The binder covers a largely hydrophobic surface on polyketide cyclase from Gordonia phthalatica, where the face of a helix meets neighboring loops, with arginines around the rim.

Target: MSANVIRTTALSRDAAWQAVSDHADIVNWAPRTNVELTPSTGDDPNGVGAVRRISGLLLPATIVERVTEFTPTERLSYAAEAGVPFRNYEATIVLRDRADGGTEVAWSATADGRFPGDDVLLRGLVLGLQTLLGRRMSAIAKAGGAQS

Starting minibinder, 94 residues: EEEEEEEDEEDDEEDELYLIFAYLIAQAFPPLFFYEEIDDEELAKEIKEFFKLLKEFENAPNKKEKRKKIKEAKSVLKKMKKRLIEILKKKKKQ

Predicted complex (target, then binder):
Amino acid sequence: MSANVIRTTALSRDAAWQAVSDHADIVNWAPRTNVELTPSTGDDPNGVGAVRRISGLLLPATIVERVTEFTPTERLSYAAEAGVPFRNYEATIVLRDRADGGTEVAWSATADGRFPGDDVLLRGLVLGLQTLLGRRMSAIAKAGGAQS
Amino acid sequence: EEEEEEEDEEDDEEDELYLIFAYLIAQAFPPLFFYEEIDDEELAKEIKEFFKLLKEFENAPNKKEKRKKIKEAKSVLKKMKKRLIEILKKKKKQ
Repeated sequence: MSANVIRTTALSRDAAWQAVSDHADIVNWAPRTNVELTPSTGDDPNGVGAVRRISGLLLPATIVERVTEFTPTERLSYAAEAGVPFRNYEATIVLRDRADGGTEVAWSATADGRFPGDDVLLRGLVLGLQTLLGRRMSAIAKAGGAQS
Repeated sequence: EEEEEEEDEEDDEEDELYLIFAYLIAQAFPPLFFYEEIDDEELAKEIKEFFKLLKEFENAPNKKEKRKKIKEAKSVLKKMKKRLIEILKKKKKQ
């Protein structure tokens, strides 16, 4: 089963990438969370092989996710290893330039079917995550404009 | 300045609805972790109703209907939580 949710931001692709790829920044857009990062052994600590452990008051268990693709300004992929009720959960965020100078953010996920309604659950989760990230990106854009 | 005219109240309200939707989904995670092990027929029915309401939320034509589906889904989720607690109390006494 799969889901794909698209949202746009006024941020440039480079600025949107900073928001997407900084795993520690999740605490600033996912409410009541903490993030522990086991960094990648590569050049970027957020890159392929990084493991993020996300916990919080609203989560019944710690979510554990491993970065599987990391192409700066373009693509981030990750796979869930624990903490979600899905089997074989994988997700990808792709950034593309818009003609107006902003960025298109495409967040997709796939998982194996497990129970009735898991397709609705997957799509709703991705929609919620995209909404949270989109609001974070909007706040970043306004902070940049307000400081001029 | 920030352009207040660029921030539509309807866009903020739509985001709020999607955030409540995601919150309801997260609150449903506990029974879903153990879905294959649940043998309580009423909880299974409530879970199916919950997903039906979430699907109707996604397909609702406007924000008014989306709010209605959230309200209905919250009610079903409350029943699911209460029943799960009762099930866990039974297992603890065994």

However plausible they seem, all structures and binding effects here are computed, not measured. Every substitution is in the binder, and each design is compared with the baseline, the best design so far.

Problem: Should we prioritize F29L+L32T when choosing binders to make?

Solution: No, predicted binding falls sharply. In the binder's first helix, Phe29 rests against target Pro60 and Pro85, while Leu32 meets target Pro85, Phe115 and Leu121. The design has no reliable placement, perhaps because a lost ring and a short, polar threonine leave these hydrophobic residues poorly covered.

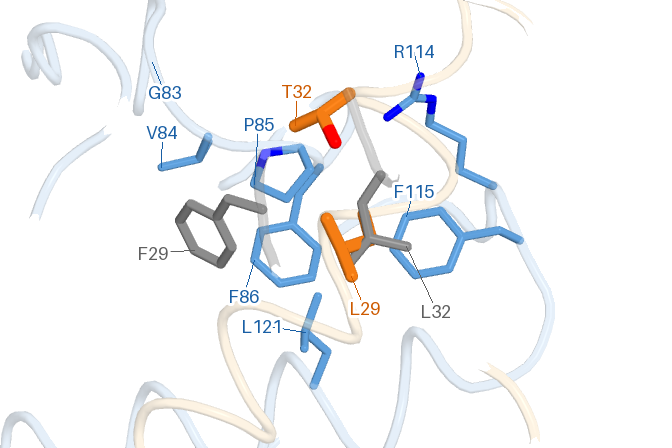
F29L+L32T, overlaid on the baseline's pose near target Pro85, Phe115 and Leu121, with old side chains gray, new ones orange and target residues blue. These views use one predicted model apiece and draw its polar contacts as dashes; the text follows the consensus of the predictions, so the two can differ.

Problem: Would L19S+E36Y make a stronger or weaker binder?

Solution: Much weaker, by prediction. Ser19 trades leucine's packing against target Thr131, Leu132 and Arg135 for a hydrogen bond to Arg135. Tyr36 touches target Arg114 and Phe115 but forfeits glutamate's salt bridges to Arg87 and Arg114. Binder Leu32 and Phe33 also lose their backbone hydrogen bonds to Arg114. Either substitution could be responsible.

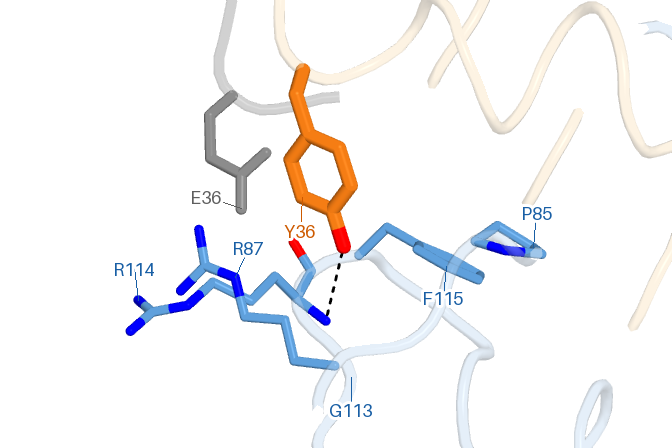
E36Y beside target Arg87, Arg114 and Phe115.

Problem: Does D15W+E58L help, hurt or make no difference?

Solution: It hurts predicted binding badly. Binder Asp15 pairs with target Arg7 and Arg135, and Glu58, in the binder's second helix, with target Arg123. Uncharged replacements cannot form these salt bridges, which may explain why no convincing complex emerges.

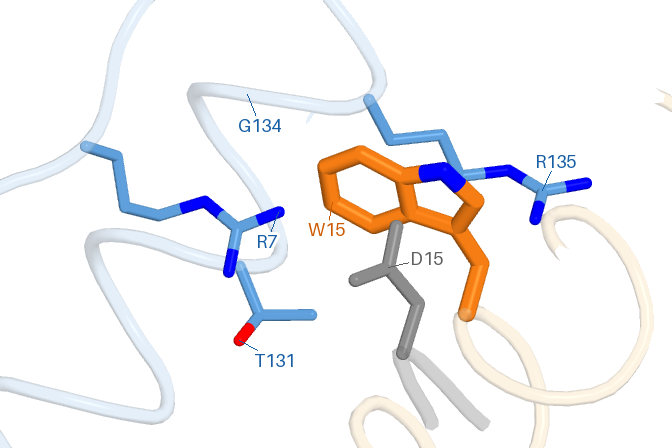
D15W beside target Arg7, Thr131 and Arg135.

Problem: Does D15A+E58W bind less well than the baseline?

Solution: Yes, it is expected to bind far less well. The same acids disappear, and the binder's placement is again uncertain. Position 15 is now small, so lost charge seems a likelier shared cause than crowding there, although neither acid is tested alone.

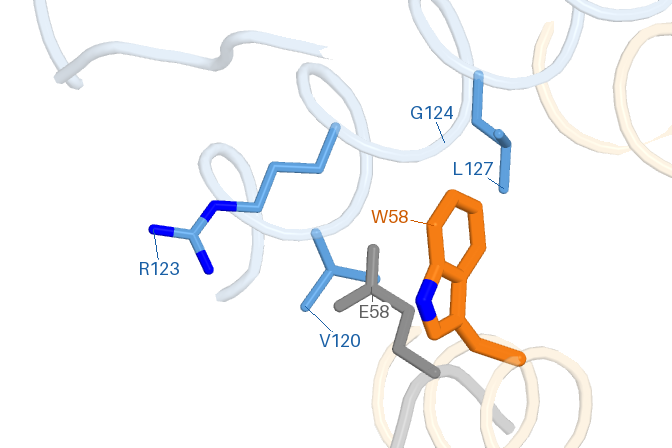
E58W beside target Val120, Arg123 and Leu127.

Problem: Is E6R+E36D tolerated without loss of affinity?

Solution: Yes, and modelled affinity even improves. The shorter Asp36 keeps both salt bridges to target Arg87 and Arg114, while no longer packing against Arg114. Binder position 6 makes no lasting target contact before or after, and binder Lys55 loses touch with target Val120. The contacts do not explain the gain. Both substitutions enter the baseline.

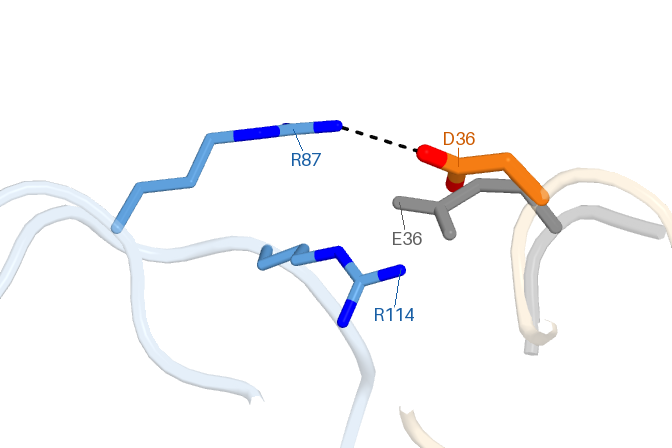
E36D beside target Arg87 and Arg114.

Problem: Does L19N+F33M deserve priority?

Solution: No, computed binding falls. Polar Asn19 retains only target Leu132 among leucine's partners. Met33 keeps phenylalanine's contacts with the target loop of Gly83, Val84 and Pro85, though a flexible chain may fit there less snugly than a flat ring. The two effects cannot be separated.

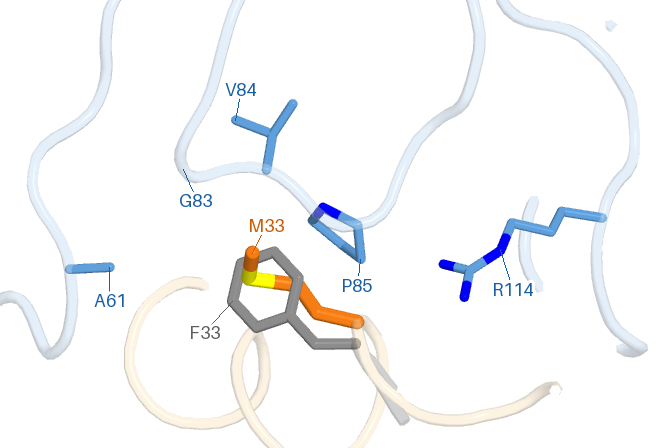
F33M beside target Gly83, Val84 and Pro85.

Problem: With F29A+F33V, would you call the binder stronger or weaker?

Solution: Far weaker, as modelled. Ala29 keeps target Pro85 but loses Pro60 and Val84, and Val33 only grazes target Pro85 and Arg114. Both replacements are nonpolar, which suggests that these loops need side chains with reach as well as hydrophobicity.

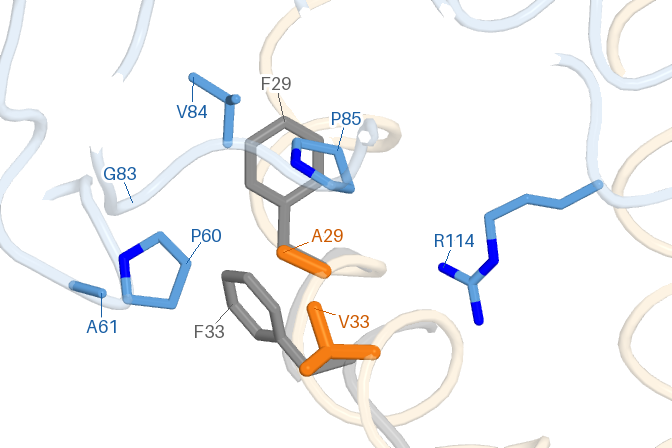
F29A+F33V beside target Pro60, Val84 and Pro85.

Problem: How would you rate A26W+F34Y: helpful, harmful or neutral?

Solution: Harmful to predicted binding. Ala26 scarcely reaches target Pro60, whereas Trp26 lies against target Leu59 and Leu125. Tyr34 loses phenylalanine's faint contact with target Arg114. The contacts offer no clear explanation: tryptophan may fit awkwardly, or the cost may lie at position 34.

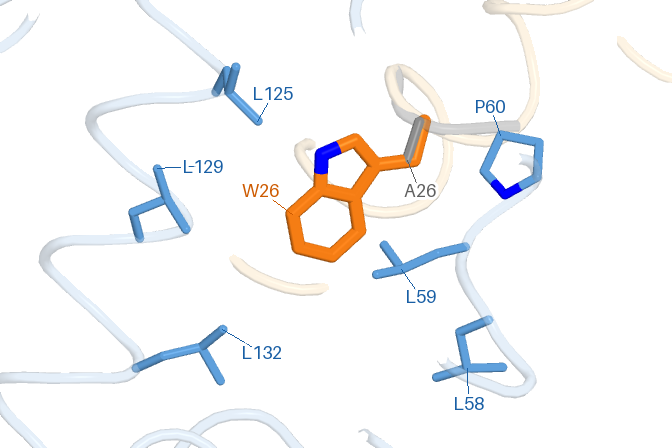
A26W among target Leu59, Leu125 and Leu129.

Problem: Is F34M+L54F a poorer binder than the baseline?

Solution: Yes, much poorer in the prediction. Met34 has no stable target contact, while Phe54 keeps leucine's partner, target Val120, and adds Gly124. Meanwhile, binder Phe21 loses Gly124, Gln27 its hydrogen bond to the backbone of target Leu58, and Phe29 its contact with target Val84. The new ring may be displacing the first helix.

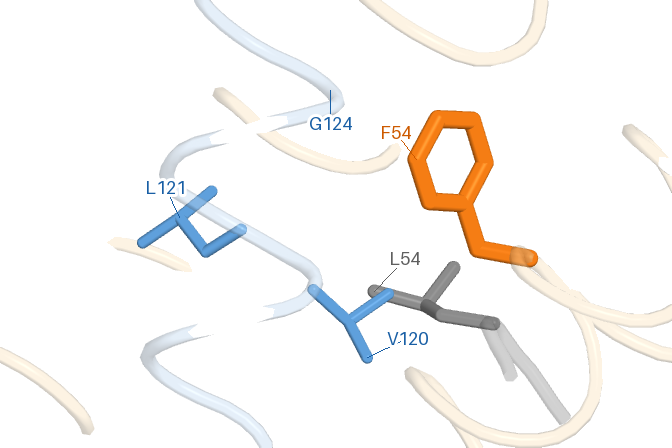
L54F beside target Val120, Leu121 and Gly124.

Problem: Can the binder accept A26F+L32F without losing affinity?

Solution: Yes, and predicted affinity rises. Phe26 reaches target Leu59, Ile63 and Leu125, apparently filling hydrophobic space that alanine leaves empty. Phe32 preserves leucine's contacts with target Pro85, Phe115 and Leu121, plus the backbone hydrogen bond to Arg114. Binder Tyr18, Phe21 and Ala22 gain packing along the target helix, although Phe33 and Asp36 lose their bonds to Arg114. The substitutions share the credit, and both join the baseline.

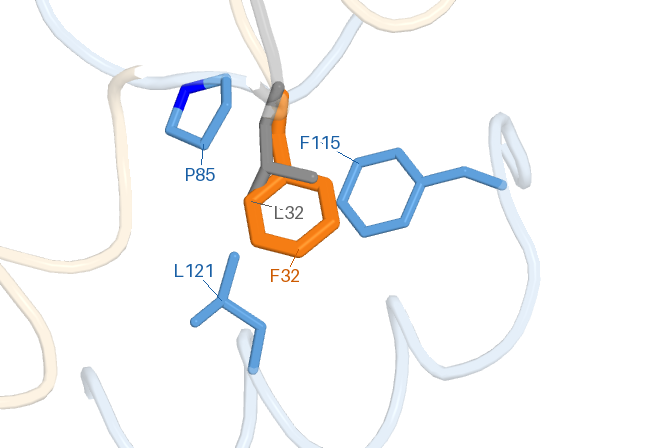
L32F beside target Pro85, Phe115 and Leu121.

Problem: Does Y18R+F33Q hurt binding?

Solution: Yes, the predicted loss is large. Arg18 still touches target Thr131 but brings a positive charge near target Arg7, inviting repulsion. Phe33 covers target Ala61, Gly83, Val84 and Pro85, a nonpolar patch that polar Gln33 merely brushes.

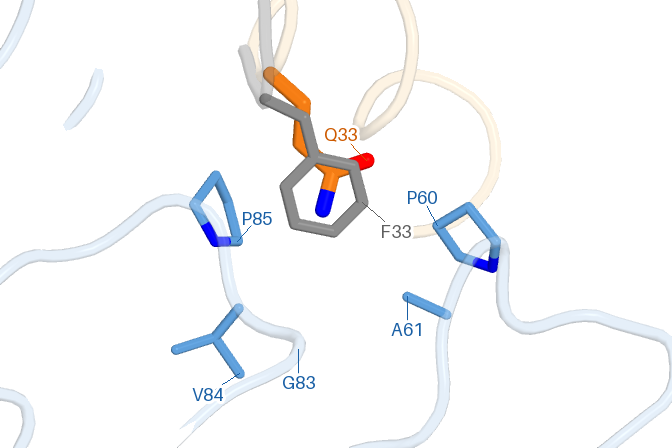
F33Q beside target Ala61, Val84 and Pro85.

Problem: Should F21L+P30I be high on our list to make?

Solution: No, modelled binding drops steeply. Phe21 lies over target Gly124 and Leu127, where glycine's lack of a side chain leaves room for a ring, and Leu21 holds neither contact. Ile30 still meets target Pro60, but removing proline could alter the shape of the binder's helix.

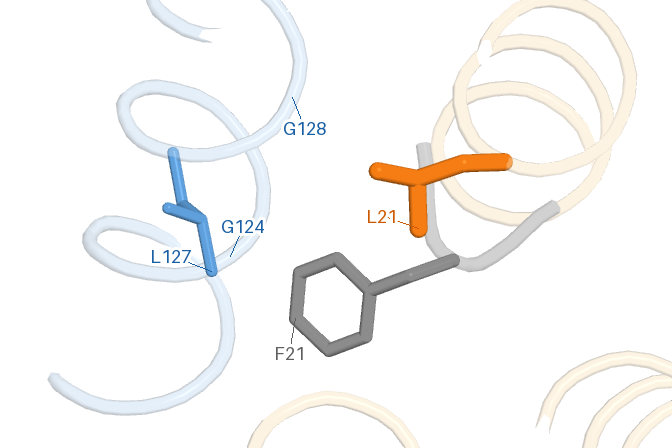
F21L beside target Gly124, Leu127 and Gly128.

Problem: Would E4V+F33Q strengthen or weaken binding?

Solution: It is predicted to weaken it greatly. Binder position 4 has no consistent target contact in either form. Gln33 leaves the patch that phenylalanine covers, the binder shifts, and its contacts with target Leu58, Pro60 and Gly128 suffer. F33Q is the likelier cause, though an indirect effect of E4V remains possible.

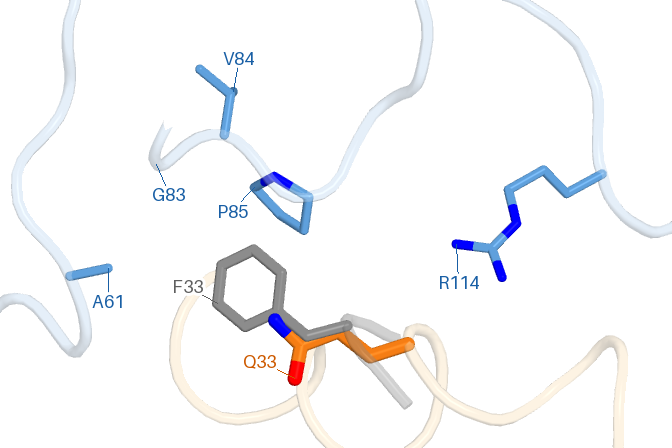
F33Q beside target Gly83, Pro85 and Arg114.

Problem: Is P30D+F33Q helpful, harmful or neutral?

Solution: Very harmful to computed binding, with no dependable bound arrangement. Asp30 introduces a charge where proline meets target Pro60, and Gln33 again removes the ring. Both plausibly suit water better than these nonpolar loops.

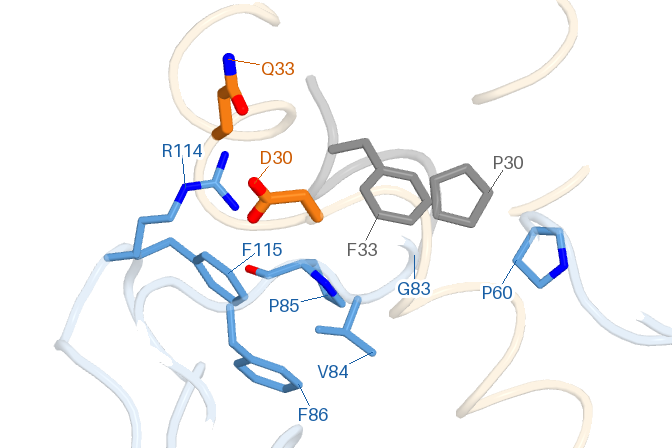
P30D+F33Q, overlaid on the baseline's pose near target Pro60, Val84 and Pro85.

Problem: Does L19A+F51I bind less well than the baseline?

Solution: No, it is predicted to bind about as well. Ala19 only skims leucine's partners, target Thr131, Leu132 and Arg135, and Ile51 keeps target Gly117 and Val120 but loses Leu121. New contacts may compensate, including binder Leu54 with Leu121 and binder Phe26 with target Leu129. The baseline stays unchanged.

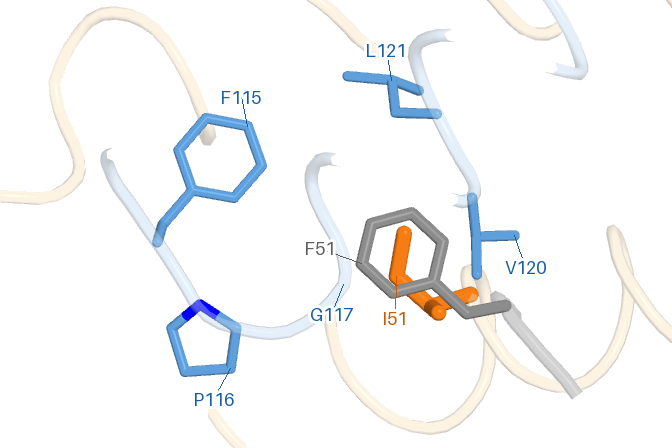
F51I beside target Gly117, Val120 and Leu121.

The best design carries E6R+A26F+L32F+E36D. It is predicted to bind far better than the start, with a confidently modelled interface.

Final sequence: EEEEEREDEEDDEEDELYLIFAYLIFQAFPPFFFYDEIDDEELAKEIKEFFKLLKEFENAPNKKEKRKKIKEAKSVLKKMKKRLIEILKKKKKQ

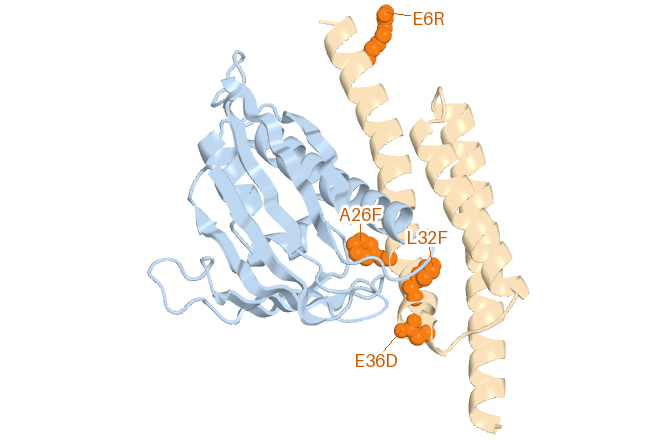
The final complex, with the target pale blue, the binder pale orange and the side chains that differ from the start as orange spheres.

The predictions favor a binder that lays aromatic rings along its first helix: Phe21 against the target helix, Phe26, Phe29 and Phe32 between that helix and the loops, and Phe33 over target Gly83 to Pro85. Binder Ile25 and Pro30 extend this nonpolar face, supported by position 51 and Leu54 on the second helix. At the rim, they favor keeping acids at binder positions 15, 36 and 58, near target arginines, although Asp36 makes no firm contact in the final complex. Positions 19 and 51 accept smaller nonpolar side chains, at least together.

Because substitutions come in pairs, individual preferences remain inferences. The predictions argue against small or polar residues at 29, 32 and 33, losing the ring at 21, removing the rim acids, and positive charge near target Arg7. Bulk alone is no guide: the designs with Trp26 or Phe54 add local contacts yet lose predicted affinity.